# Side-chain choices in a minibinder against a RelE/ParE family toxin

The target was a RelE/ParE family toxin from a type II toxin-antitoxin system of Bacillota. Its site combined an exposed strand with a helical face, where charged side chains bordered a hydrophobic patch.

Target sequence: MKFEYRIIVNKKVLKELEKHDRKTVERVIKAIEKLPFEGDVKKLKTSKKEKLYRLRVGDYRIIFEVDNENFVIKVKDFDSRGDVYK

Starting binder, 77 residues: QPFDPERYIPPPLEVENNPRINKVTEREMEKIKERVIREGPEIYISLIFDLVKALVRLIEEQEREERERGGGKEENQ

The predicted pose of the binder on its target:
């Protein structure tokens, strides 16, 4: 099985990940690598311009977009519960 | 499951709208792939964690340079 989706990460997500310990980053990265096919994913709000999803990893949430035409996952936000989506 | 280097492809990690950083990321991901093929997949996370730290430092340096230049020009002296 090949990865064909590119993972594009907002710089704020990298800055937030860097604040966490290795095990947390490991769990988050492994979960992101399985997108869009696997994971605790919930569809959030979808408009014609914006398809947002939430991936849950333990106490953490990752907000991402999927572009199936270009095979791109855009990781937009990462945080503990409660503060990610505004 | 047996490790299969032909099937192991680390995720392409790119920083949104940052081609300078992405050249570094591309080079480092190739090095990580080569090490994982040689040494096995269990070192991948340590290498990715180190890469995330390095990328954040580079991003912060880039942002600092932009502030010192008054927000805009890349010129070599």
């Amino acid at each position: 099985m090949k990865f064909e989706y590119r993972i594009i990460v907002n710089k704020k997500v990298l800055k937030e990940l860097e604040k966490h310990d290795r095990k947390t980053v490991e769990r988050v990265i492994k979960a992101i690598e399985k997108l869009p096919f696997e994971g605790d994913v919930k569809k959030l709000k979808t408009s014609k311009k914006e398809k947002l999803y939430r991936l849950r990893v333990g106490d953490y949430r990752i907000i991402f977009e999927v572009d199936n035409e270009n095979f791109v996952i855009k990781v937009k936000d990462f945080d503990s519960r409660g503060d990610v989506y505004k | 499951q047996p490790f299969d280097p032909e099937r192991y492809i680390p995720p392409p990690l790119e920083v949104e709208n940052n081609p300078r950083i992405n050249k570094v990321t591309e080079r480092e991901m190739e090095k990580i792939k080569e090490r994982v093929i040689r040494e096995g997949p269990e070192i991948y996370i340590s290498l990715i964690f180190d890469l995330v730290k390095a990328l954040v430092r580079l991003i912060e340096e880039q942002e600092r340079e932009e502030r010192e230049r008054g927000g805009g020009k890349e010129e070599n002296q």

The binder laid a short strand along the target's strand and set its second helix against the helical face. All structures and outcomes came from computation, and none from experiment. Each candidate carried mutations in the best binder so far, called the parent.

## 1. Arg7, Pro11 and Thr25

Lysine in place of both Arg7 and Pro11, with alanine in place of Thr25, left predicted affinity about unchanged. Binder positions 7 and 25 made no lasting contact before or after. Pro11 had rested on target Ile7 and Glu33, whereas lysine only grazed Tyr5 and Glu33. The parent was kept.

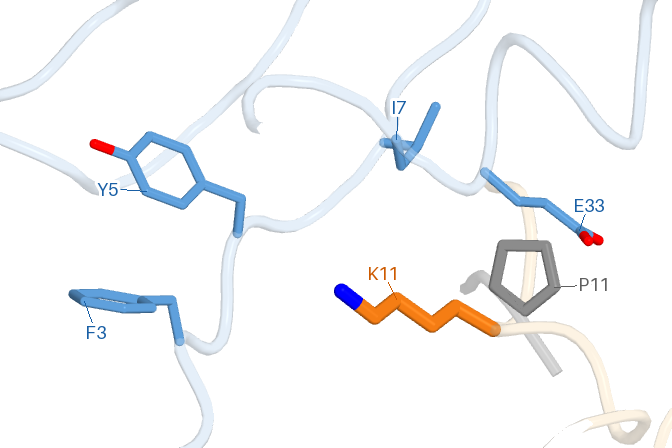
Lysine (orange) in place of Pro11 (gray), with target Tyr5, Ile7 and Glu33 in blue. Dashes in these pictures mark polar contacts in a single prediction; a bond that most other predictions lack is treated as absent in the text.

## 2. Glu14, Glu16 and Tyr44

With phenylalanine in place of Glu14, threonine in place of Glu16 and tryptophan in place of Tyr44, predicted affinity was lower. The original side chains had made polar bonds to target Arg6, Lys76 and Glu33, respectively. The candidate could not be placed reliably, and no single mutation could be blamed.

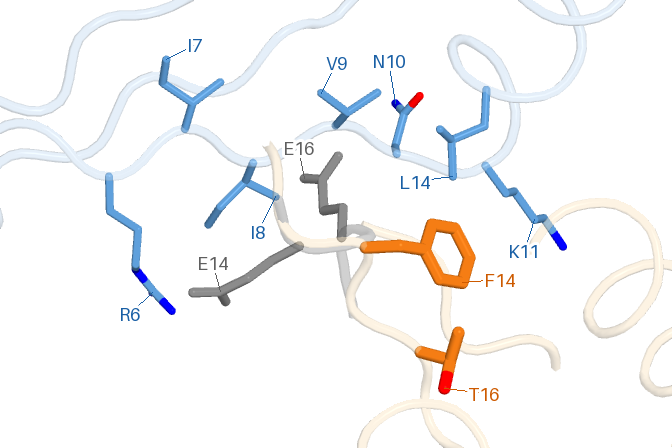
Phenylalanine and threonine in place of Glu14 and Glu16, beside target Arg6 through Lys11.

## 3. Glu14

Valine in place of Glu14 came out behind in the prediction. Glutamate had formed a salt bridge with target Arg6 and backbone hydrogen bonds with Ile7 and Val9. Valine generally suits strands, so the missing charge was a plausible cause, though the new binding geometry was uncertain.

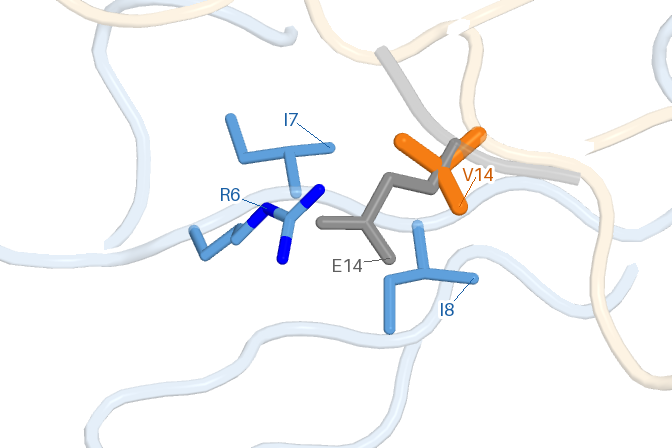
Valine in place of Glu14, near target Arg6, Ile7 and Ile8.

## 4. Ser46, Glu60 and Glu63

Aspartate in place of Ser46, arginine in place of Glu60 and methionine in place of Glu63 together lowered predicted affinity. Ser46 had hydrogen-bonded to target Arg22, and Glu63 had paired with target Lys11 and Lys15. Neutral methionine could not keep those salt bridges, but three mutations and no dependable structure left the cause open.

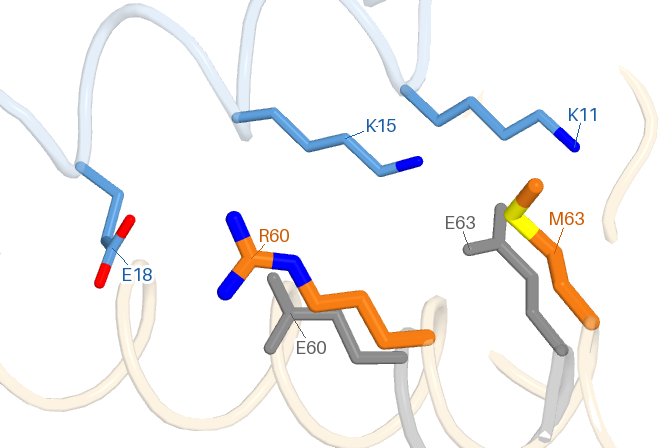
Methionine and arginine in place of Glu63 and Glu60, near target Lys11, Lys15 and Glu18.

## 5. Val15

With tryptophan in place of Val15, predicted affinity was far lower. Valine had sat in the binder's strand against target Lys11. No trustworthy arrangement emerged for the candidate, perhaps because the bulky indole did not fit beside the paired strands.

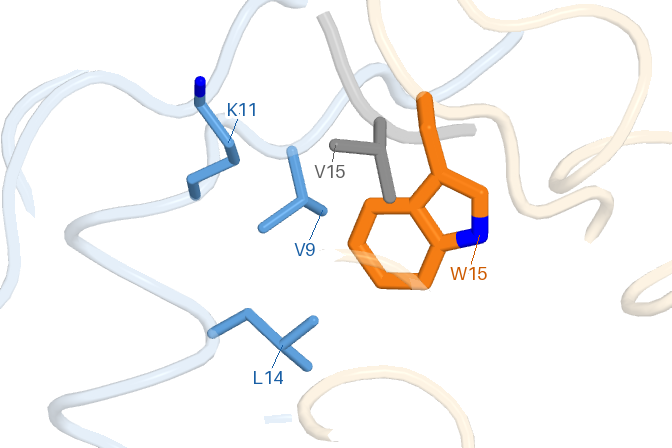
Tryptophan in place of Val15, near target Val9, Lys11 and Leu14.

## 6. Phe49

Aspartate in place of Phe49 came out about level in the prediction and was not retained. From the second helix, the ring had covered target Asp21, Arg22 and Val25. Aspartate formed a salt bridge with Arg22, which may have offset both the reduced packing and the loss of binder Ser46's hydrogen bond.

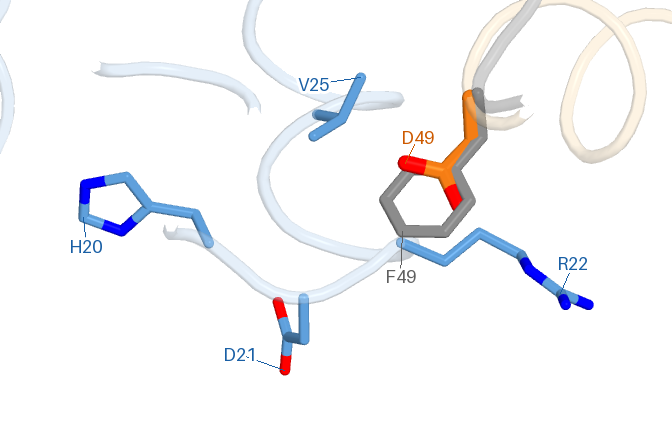
Aspartate in place of Phe49, near target Asp21, Arg22 and Val25.

## 7. Ile45

Leucine in place of Ile45 gave far higher predicted affinity, and this candidate became the parent. Leucine kept the contacts with target Glu26 and Lys30 and also reached Ile29. Binder Ser46 gained a backbone hydrogen bond, and Asp50 a salt bridge, both to target Arg22. Branching one carbon farther from the backbone probably let the helix seat more snugly.

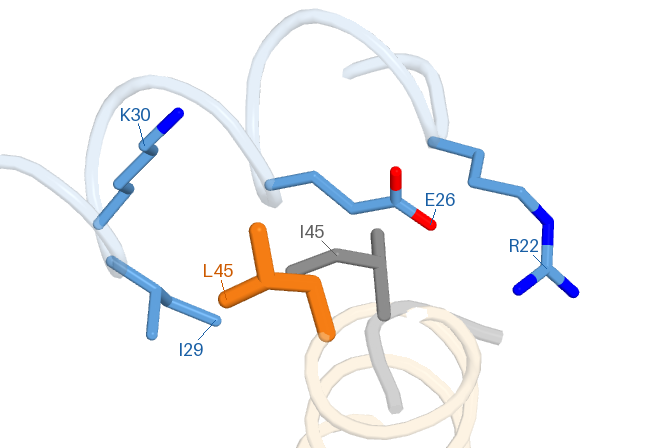
Leucine in place of Ile45, near target Arg22, Glu26, Ile29 and Lys30.

## 8. Phe49

Tyrosine in place of Phe49 made little difference to predicted affinity, so the parent stayed. Both rings lay against target Arg22 and Val25, and the added hydroxyl found no partner.

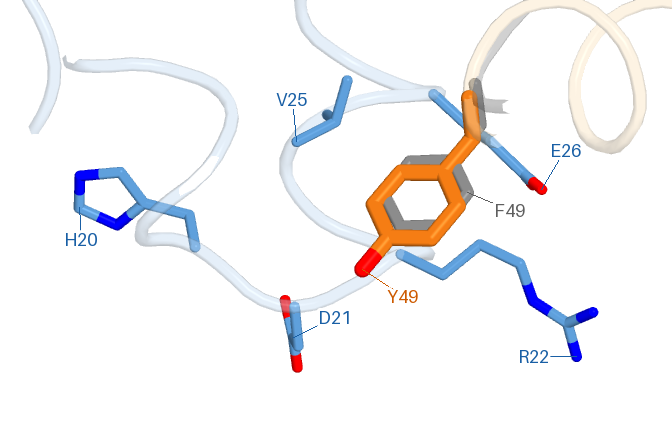
Tyrosine in place of Phe49, near target Arg22 and Val25.

## 9. Val15

The prediction put isoleucine in place of Val15 behind the parent. Valine had only brushed target Val9, Lys11 and Leu14, while isoleucine pressed on the latter two. However, binder Pro12 and Glu16 lost hydrogen bonds to target Ile7 and Asn10, suggesting that the extra bulk disturbed the strand.

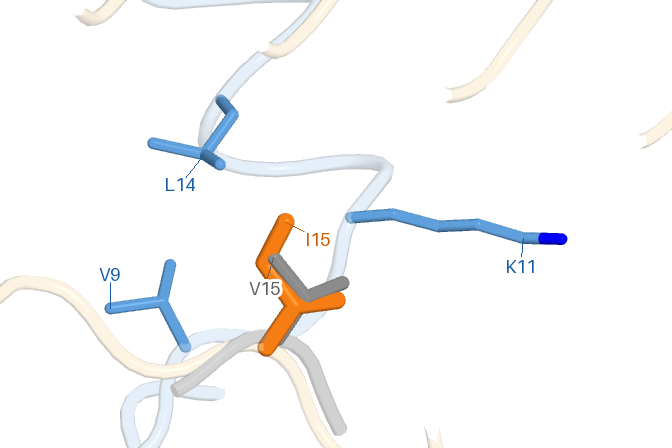
Isoleucine in place of Val15, near target Val9, Lys11 and Leu14.

## 10. Pro11, Pro12 and Tyr44

A candidate with asparagine in place of both Pro11 and Tyr44, plus tyrosine in place of Pro12, came out far behind in the prediction. Binder position 12 kept its contacts and position 11 gained some, but Asn44 lost tyrosine's packing and hydrogen bond with target Glu33. That loss, or a looser loop without two prolines, could have been responsible.

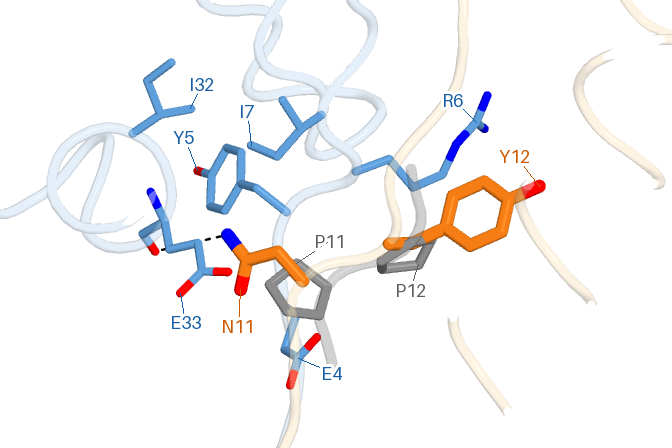
Asparagine and tyrosine in place of Pro11 and Pro12, near target Arg6, Ile7 and Glu33.

## 11. Ser46

Predicted affinity was lower with aspartate in place of Ser46. A salt bridge to target Arg22 replaced serine's hydrogen bonds, while the distant binder residues Pro12 and Leu13 lost their hold on target Ile7. An attractive local charge pair apparently came at a cost to the overall fit.

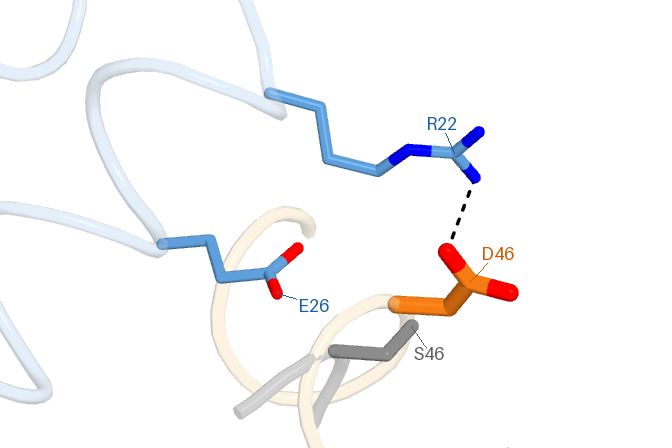
Aspartate in place of Ser46, near target Arg22 and Glu26.

## 12. Ile9

Glutamine in place of Ile9 came out ahead in the prediction and was carried forward. Both loop residues merely skimmed target Glu4, so contacts did not explain the gain. A polar amide may have better suited a position at the interface's edge.

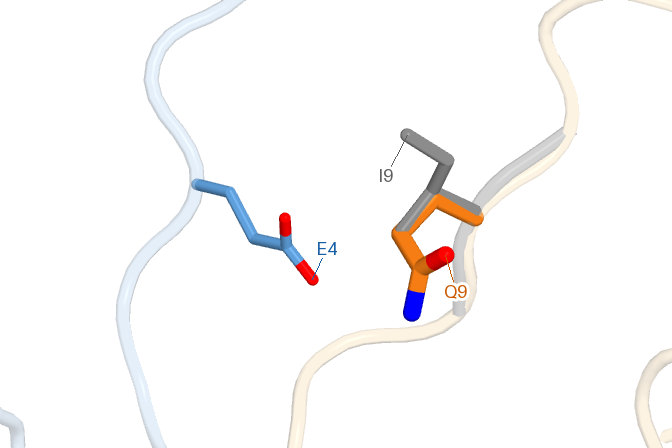
Glutamine in place of Ile9, near target Glu4.

## 13. Glu60

Arginine in place of Glu60 left predicted affinity much the same and was not adopted. On the second helix, glutamate had sat near the like-charged target Glu18, and arginine made a salt bridge there. The contacts did not show why this brought no benefit.

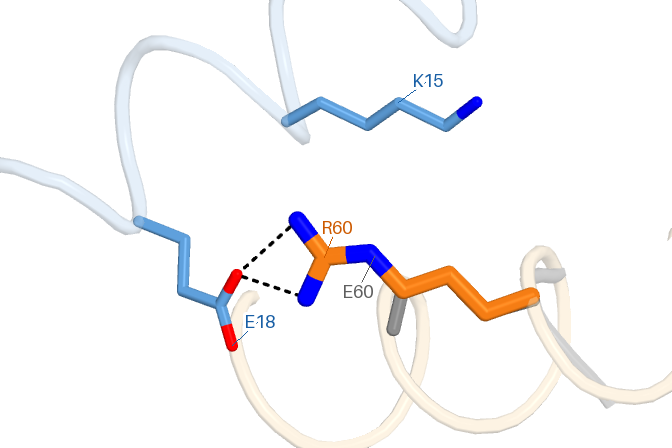
Arginine in place of Glu60, near target Lys15 and Glu18.

## 14. Phe49

Tyrosine in place of Phe49, now in the parent carrying Gln9, roughly tied in the prediction. Packing against target Arg22 and Val25 was preserved, and the parent remained.

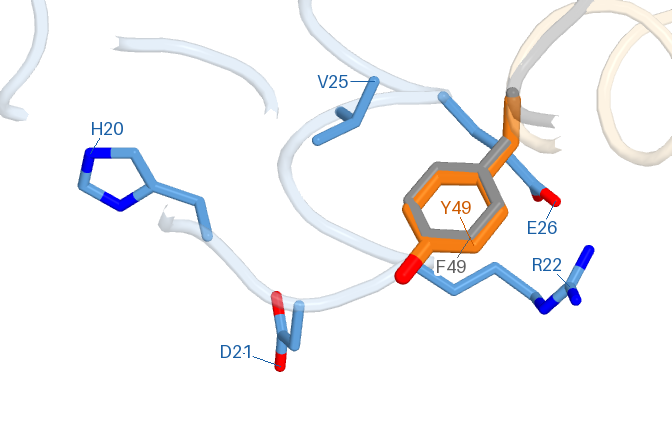
Tyrosine in place of Phe49, beside target Arg22 and Val25.

## 15. Gln9

Leucine in place of Gln9 made predicted affinity far lower. The faint contact with target Glu4 persisted, although binder Ser46 lost its backbone hydrogen bond to target Arg22. Local contacts gave no explanation, but with isoleucine also trailing glutamine, a polar preference seemed likely.

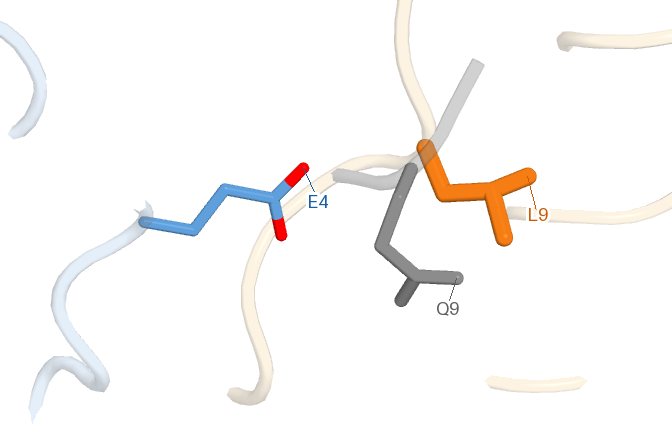
Leucine in place of Gln9, near target Glu4.

## 16. Glu16

Tryptophan in place of Glu16 fell far behind in the prediction. Just past the binder's strand, glutamate had touched target Ile8, hydrogen-bonded to Val9 and Asn10, and paired with Lys76. A large neutral ring presumably disrupted this network, though the candidate's placement was unreliable.

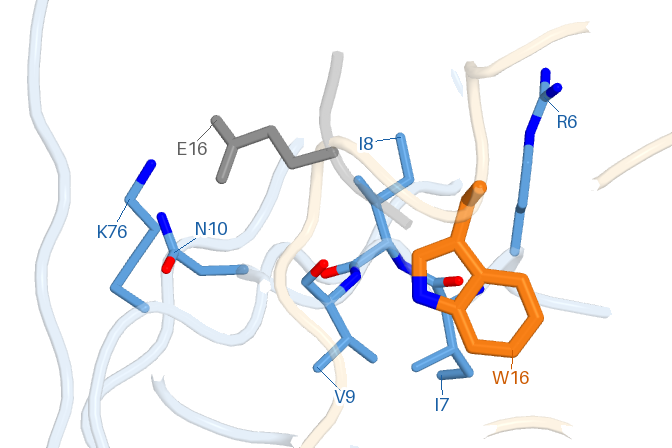
Tryptophan in place of Glu16, overlaid on the parent's pose, near target Ile8, Asn10 and Lys76.

## 17. Phe49

With tryptophan in place of Phe49, predicted affinity held about steady, and the parent was kept. The larger ring added target Glu18 to its contacts, but binder Ser46 and Asp50 each lost a bond to target Arg22. These changes may have cancelled.

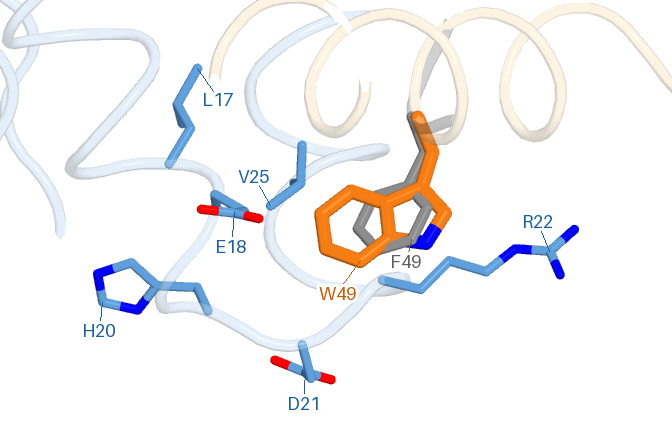
Tryptophan in place of Phe49, near target Glu18, Arg22 and Val25.

## 18. Tyr44

Histidine in place of Tyr44 finished about even in the prediction and was not kept. Like tyrosine, it lay against target Glu33 and hydrogen-bonded to it, suggesting that either polar ring could serve.

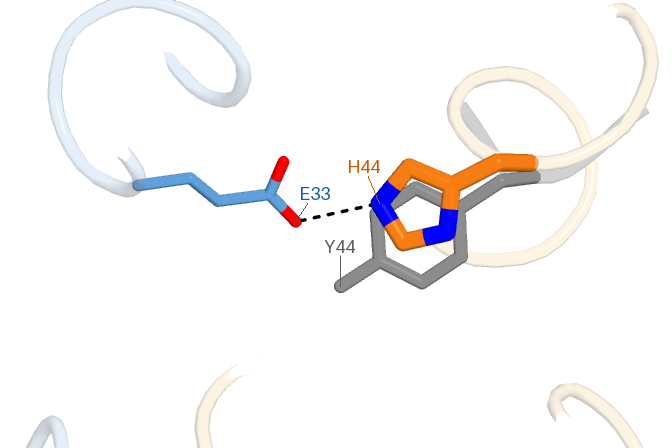
Histidine in place of Tyr44, near target Glu33.

## 19. Ile48, Phe49 and Asp50

Methionine in place of Ile48, tyrosine in place of Phe49 and glutamate in place of Asp50 gave higher predicted affinity, and all were kept. Their target partners were unchanged: Ile29 for methionine, Arg22 and Val25 for tyrosine, and Arg22 for glutamate. Tyrosine alone had been neutral, so its longer, flexible neighbours may have improved the fit, but neither was tested separately.

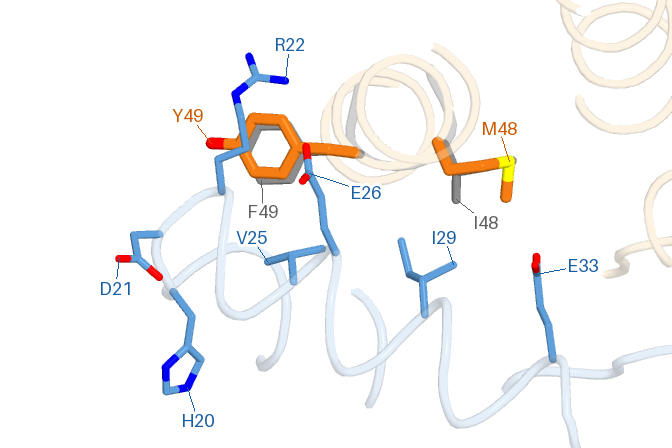
Tyrosine and methionine in place of Phe49 and Ile48, near target Arg22, Val25 and Ile29.

## What the target wanted from a binder

Candidate 19 was the best overall, with far higher predicted affinity than the start and a confidently modelled interface. It carried Gln9, Leu45, Met48, Tyr49 and Glu50.

Final binder: QPFDPERYQPPPLEVENNPRINKVTEREMEKIKERVIREGPEIYLSLMYELVKALVRLIEEQEREERERGGGKEENQ

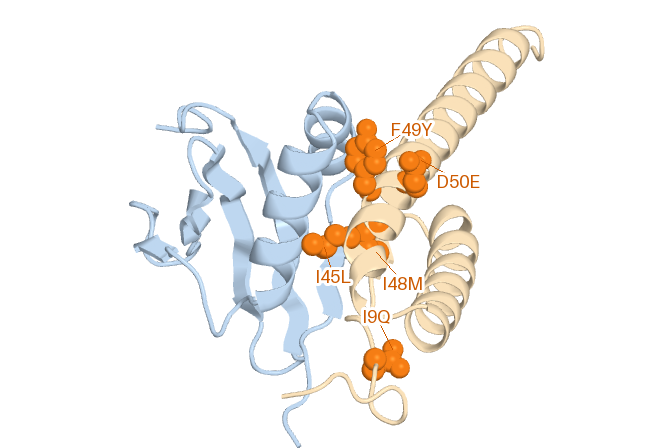
The final complex, with the target pale blue, the binder pale orange and side chains differing from the start as orange spheres.

Along the binder's strand, the predictions favored glutamates at 14 and 16, facing target Arg6 and Lys76, with a small valine between them. In the preceding loop, they preferred glutamine at 9 to either hydrophobic alternative.

On the second helix, they favored leucine at 45 reaching target Ile29, a hydrogen-bonding ring at 44, serine at 46, and Met48, Tyr49 and Glu50 as a set. Position 49 tolerated varied chemistry, and 60 accepted either charge. Binder Val52, Leu55 and Val56 covered target Leu14, and binder Glu63 paired with target Lys11 and Lys15, though none was varied alone.

The changes to avoid, according to the predictions, were extra bulk at 15, hydrophobic replacements at 9, 14 or 16, and aspartate at 46. A new salt bridge did not by itself ensure higher predicted affinity.